# A minibinder against a bacterial SGNH esterase domain

The surface we are looking at is a set of beta strands, with flanking helices and loops, on a bacterial SGNH hydrolase-type esterase domain-containing protein. Our 64-residue minibinder covers it mainly with two strands and a helix. Every structure and binding effect here is computed rather than measured.

The target: MVPLVGNYLRSVFTQSKRRYEIISIPSSSTLSWAQEHGLRDAVYRYDPQVILISLGSNELFDPNPNRRAAAIRQIVSETRGRPCLWVGPPAWKKDKGFLQVLRENMGHCRYFDSTQLKLERMADGRHPSWNGSYHWAEAVWKELGGTEPLPTGQGKPSSP

The starting binder: DDNFIMDFDPDGNSMEIVYRKDGTATVIFIDKDGTVTRREIRAKTLRDALRRADELREEWEREQ

A script chooses the substitutions, always applying them to the best binder so far, which we call the working design.

## The binder's first two strands

Incorporating M6I/E16Y is predicted to boost affinity. Binder position 6 still touches target F13 but gives up L52 and a backbone hydrogen bond to V50. At position 16, tyrosine stays against target R10 and I22, without the glutamate's salt bridge to R10 or hydrogen bond to Y20. These losses don't explain the gain. Both substitutions enter the working design.

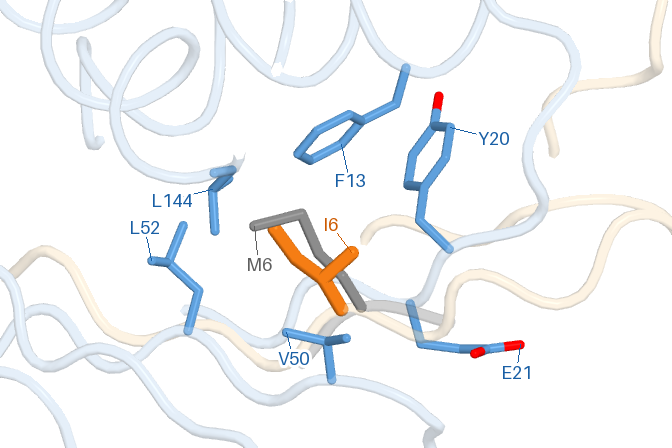
M6I, with the old side chain gray, the new one orange, and target residues including F13, V50 and L52 blue. These views use one predicted model apiece and draw its polar contacts as dashes; the text goes by what most predictions agree on, which may be fewer bonds.

Next we model F4V/I5V/L50I, and it appears to impair binding severely. Binder position 4 leaves target I22 and L52 for W33, while position 5 leaves L39, A42 and P48 to take its place. The first strand seems to shift, which may be costly, but helix position 50 also trades target A42 for R45. We keep none of them.

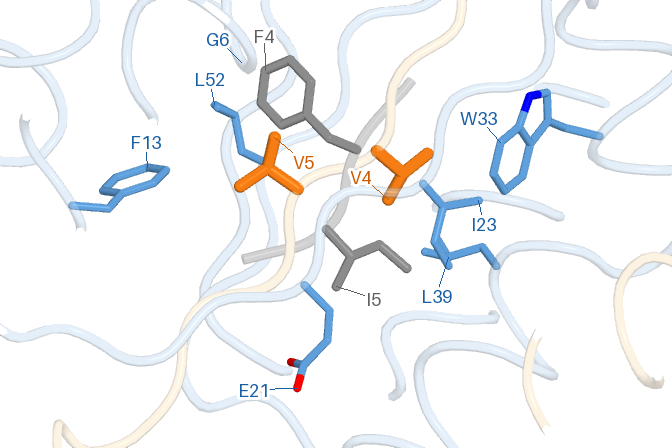
F4V and I5V among target F13, W33, L39 and L52.

Note that D11W/Y19F is expected to weaken the complex greatly. Binder F19 keeps its backbone bond to target S24 and adds contact with I25, while the loop tryptophan finds no stable partner. A bulky, unpaired ring is a plausible cause, though the contacts don't settle it. The working design stands.

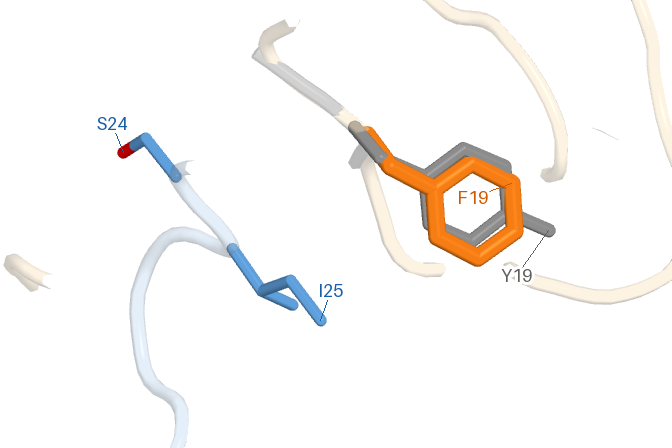
Y19F beside target S24 and I25.

In this binder, I6M/D7R leaves predicted binding about the same. The restored methionine makes backbone bonds to target Q49 and V50. Arginine turns a repulsion with target E21 into a salt bridge, yet sits near the positive R19, so the effects may cancel. Neither is carried forward.

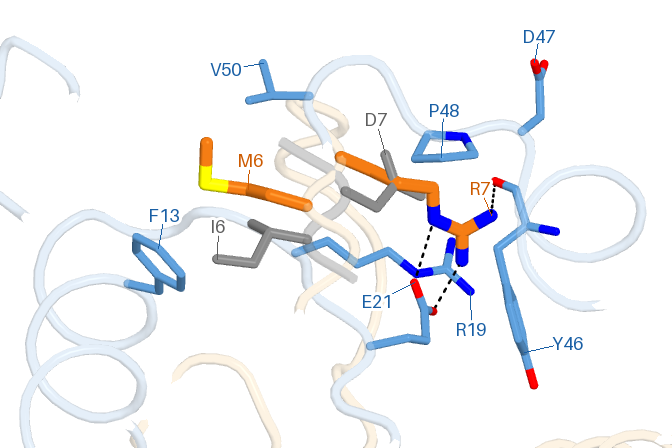
I6M and D7R with target F13, R19, E21 and V50.

Incorporating I5V/R47K is predicted to make little difference to affinity. Binder V5 again moves onto target F13, I22 and L52, and lysine lacks the arginine's salt bridge to target D41. So that move alone probably doesn't explain the earlier penalty. We leave both behind.

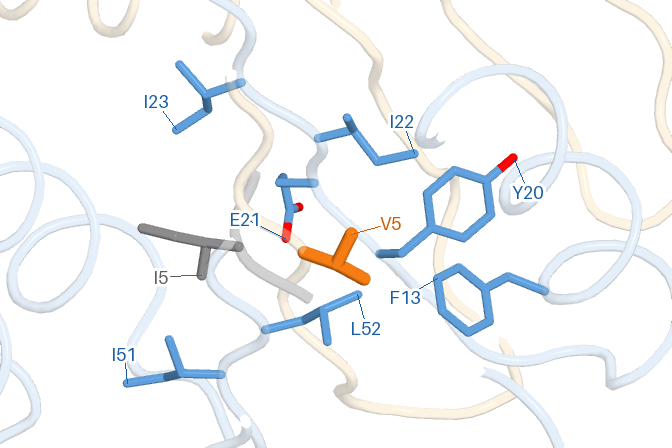
I5V near target F13, I22 and L52.

What is modeled now is F4L/I30L, and it appears to impair binding. Binder L4 retains target G6, I22 and L52 but loses L9, and its backbone bond switches from I23 to L52. Binder L30 adds target R10. Leucine may fill its site less well than phenylalanine, though nothing isolates it. Both are dropped.

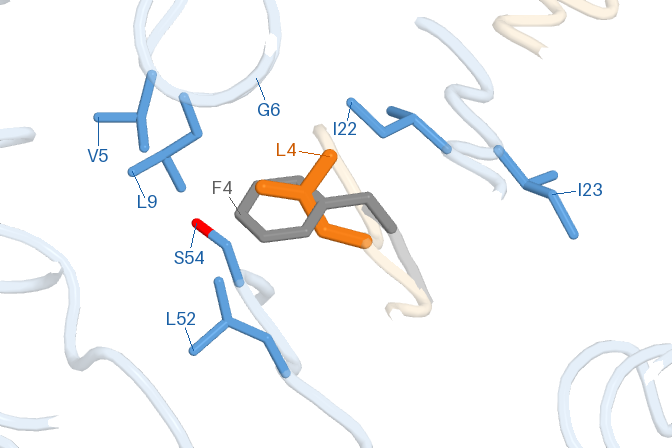
F4L among target G6, L9, I22 and L52.

D7R/Y16E is expected to leave the complex much as it is. Binder E16 recovers its salt bridge to target R10 and hydrogen bond to Y20, while R7 lies against the like-charged target R19, this time without bridging to E21. Gain and cost may balance, and the working design is unchanged.

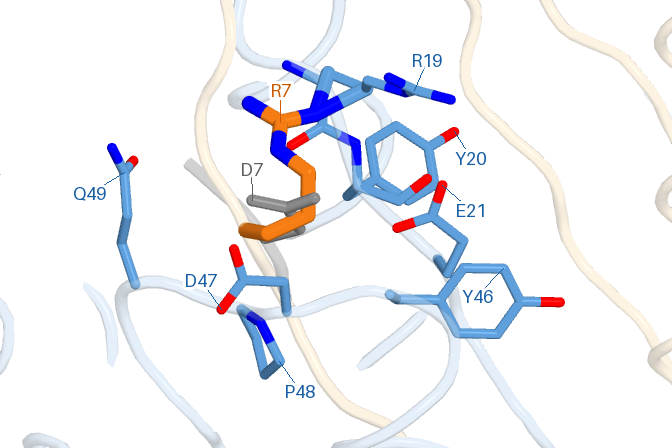
D7R near target R19, E21 and P48.

## The second strand and its neighbors

In this binder, I17M/I30P sharply reduces computed binding. Binder M17 keeps its backbone bonds, but both it and binder L46 lose target I23. Position 30 now only grazes target Y20, and proline, lacking a backbone NH, may disrupt the binder's third strand. We discard the pair.

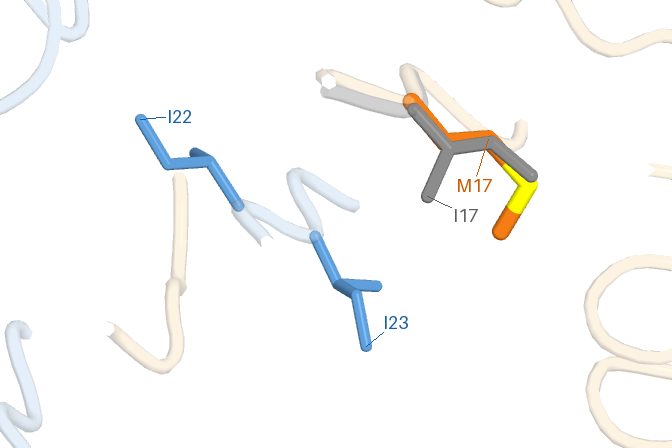
I17M beside target I22 and I23.

Incorporating Y16W/R57V is predicted to cut affinity steeply. Tryptophan exchanges contact with target R10 for a hydrogen bond to S24. On the binder's helix, valine removes the salt bridge to target E21, while L50 and D54 lose target A42 and Y46 respectively. A loosened helix could be responsible, as could the larger ring. Neither stays.

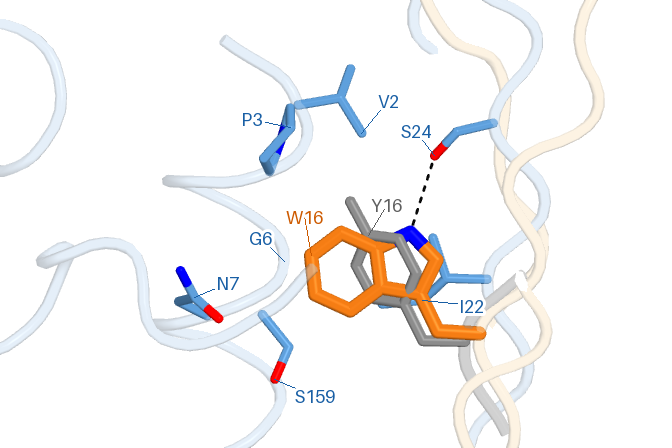
Y16W with target V2, I22 and S24.

## The middle of the first strand

Here we model I6L/D7F/I17V, and it appears to impair binding. Binder L6 adds target I22 and L52, and F7 enters a hydrophobic patch formed by target L39, A42, V43, P48 and I51. The shorter V17 loses target I23. With so much new packing, the contacts offer no clear explanation. The working design holds.

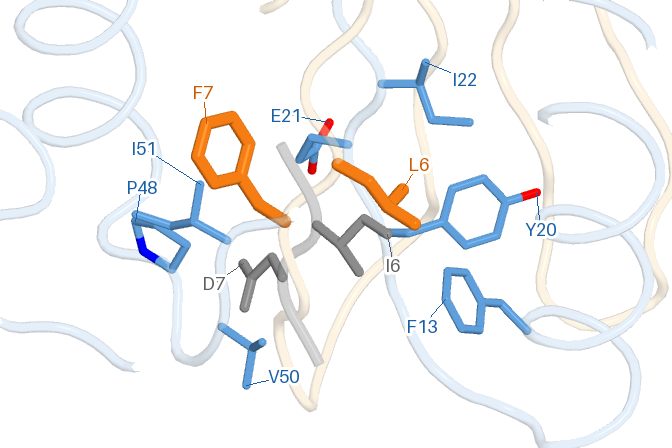
I6L and D7F among target F13, I22, P48 and I51.

Note that D7L/F8I/I17V is expected to strengthen the complex. Binder L7 sheds the repulsion with target E21, bonds to its backbone, and rests against A42, Y46, P48 and I51. Binder I8 adds backbone bonds to target Q49 and V50.

Since the previous design shares I17V and its loss of target I23, the difference lies at positions 6 through 8, where these aliphatic side chains may favor strand pairing. All three substitutions join the working design.

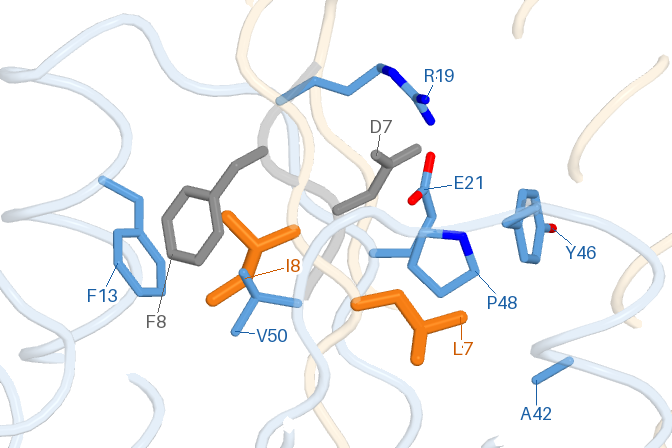
D7L and F8I with target F13, A42, Y46, P48 and V50.

In this binder, I6Y/Y16D/R47K greatly reduces predicted binding. Binder Y6 adds hydrogen bonds to the target backbone at G6 and R10. Binder D16 forms a salt bridge with target R10 but loses V2 and S24, and K47 forfeits the bridge to target D41. R47K seems tolerated in an earlier design, so tyrosine's bulk or aspartate's poorer packing is the likelier cause. We keep none.

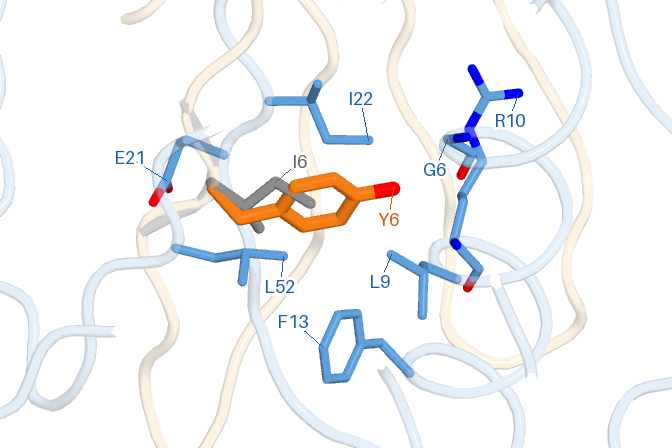
I6Y among target G6, R10, F13 and L52.

## The ends of the first strand and the adjoining loops

Incorporating N3Y/N13Q/G34Y is predicted to lower affinity markedly. Binder Y3 rests on target S27, S57 and N58, losing asparagine's hydrogen bond to S57 and backbone pairing with I25. Binder Q13 and Y34 merely brush the target. That points toward position 3, although replacing a glycine could also strain the fold. All three are set aside.

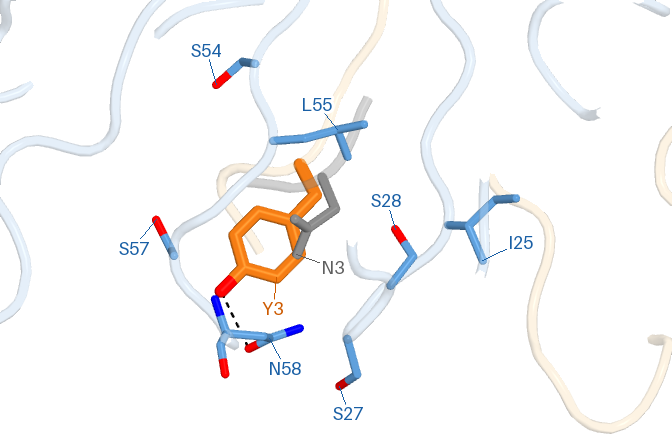
N3Y near target I25, S27, S57 and N58.

What is modeled in this case is D9N/I30F, and it appears to enhance binding. Binder N9 gives up a salt bridge with target R19 but bonds to the backbone of Y46 and Q49; an amide can donate hydrogen bonds where a carboxylate cannot. Binder F30 trades target Y20 for R10 and F13. Either could supply the gain, and both enter the working design.

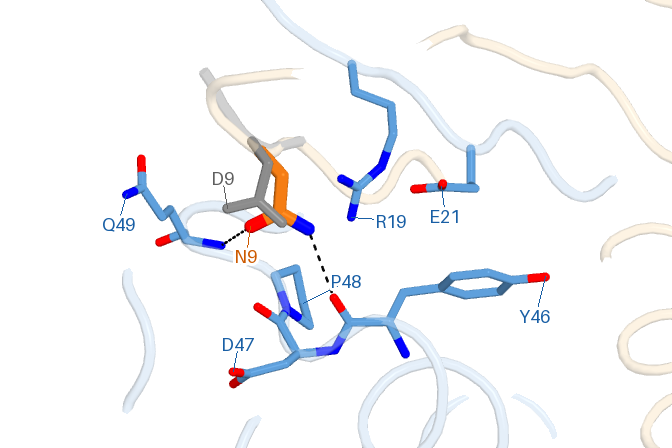
D9N with target R19, Y46, P48 and Q49.

F4V/D54N is expected to leave the complex essentially unchanged. Binder position 4 by now pairs with the backbone of target S54, and valine preserves that bond, so the ring may matter little in this arrangement. Binder N54 still touches target Y46, but without the hydrogen bond to it or the salt bridge to R45. We adopt neither.

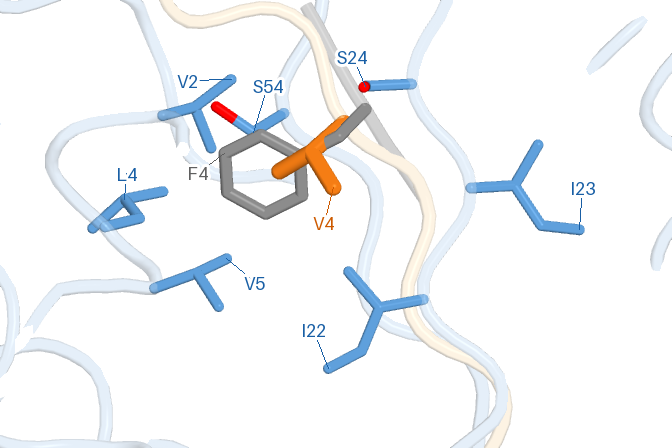
F4V among target V2, V5, S24 and S54.

In this binder, D11E/Y19F/R47H hardly alters computed binding. Binder E11 and F19 keep their backbone bonds to target R19 and S24, while histidine loses the salt bridge to target D41. Y19F looks tolerable here, which casts further suspicion on its earlier partner, D11W. The working design stays.

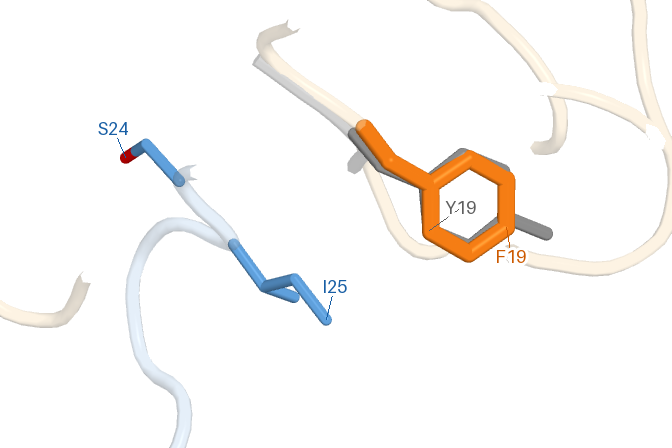
Y19F alongside target S24 and I25.

Incorporating F4E/G12D is predicted to reduce affinity substantially. Binder E4 bonds to the backbone of target V5 and G6 but brings a charge against the hydrophobic L4 and I22, and binder I5 loses target I23 and L39. Binder D12 scarcely reaches the target. Burying a charge or losing a loop glycine could each be costly, and neither is kept.

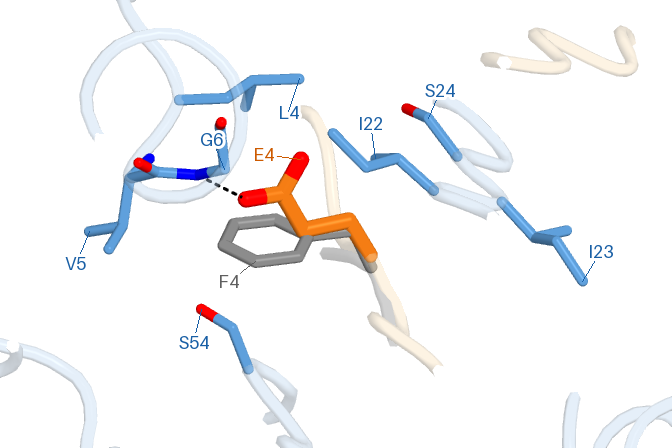
F4E among target L4, V5, G6 and I22.

## The whole interface

The best design overall carries M6I/D7L/F8I/D9N/E16Y/I17V/I30F. It is predicted to bind far better than the starting binder, and its interface is modeled with confidence.

Its sequence: DDNFIILINPDGNSMYVVYRKDGTATVIFFDKDGTVTRREIRAKTLRDALRRADELREEWEREQ

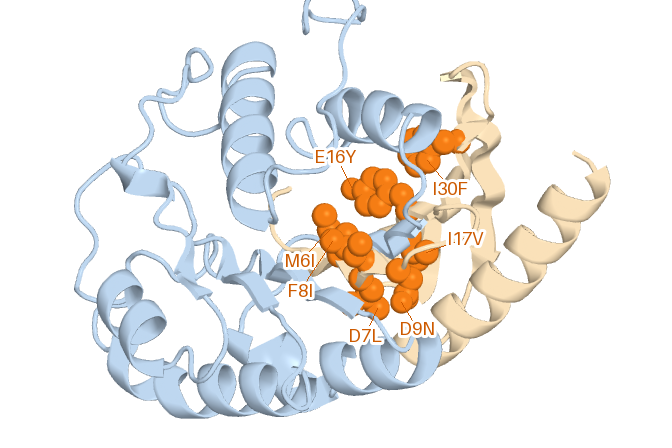
The final complex, with the target pale blue, the binder pale orange, and side chains that differ from the start as orange spheres.

So what does this target want? The predictions favor backbone pairing, from binder positions 3 through 9 and 15 through 19, with the target stretches R19 to I25 and Q49 to S54. They favor aliphatic side chains at binder positions 5 through 8, including leucine at 7, flanked by hydrogen-bonding asparagines at 3 and 9. Position 4 suits a hydrophobic residue, while tyrosine at 16, valine at 17 and phenylalanine at 30 belong to favored combinations, though none is tested alone.

On the binder's helix, the favored design keeps L46 and L50 against target I23 and R57 paired with target E21; the salt bridges from positions 47 and 54 look more dispensable. The predictions disfavor designs carrying a charge at 4, aromatic rings at 3, 6 or 7, tryptophan at 11 or 16, aspartate at 16, or proline at 30, even when those designs add contacts.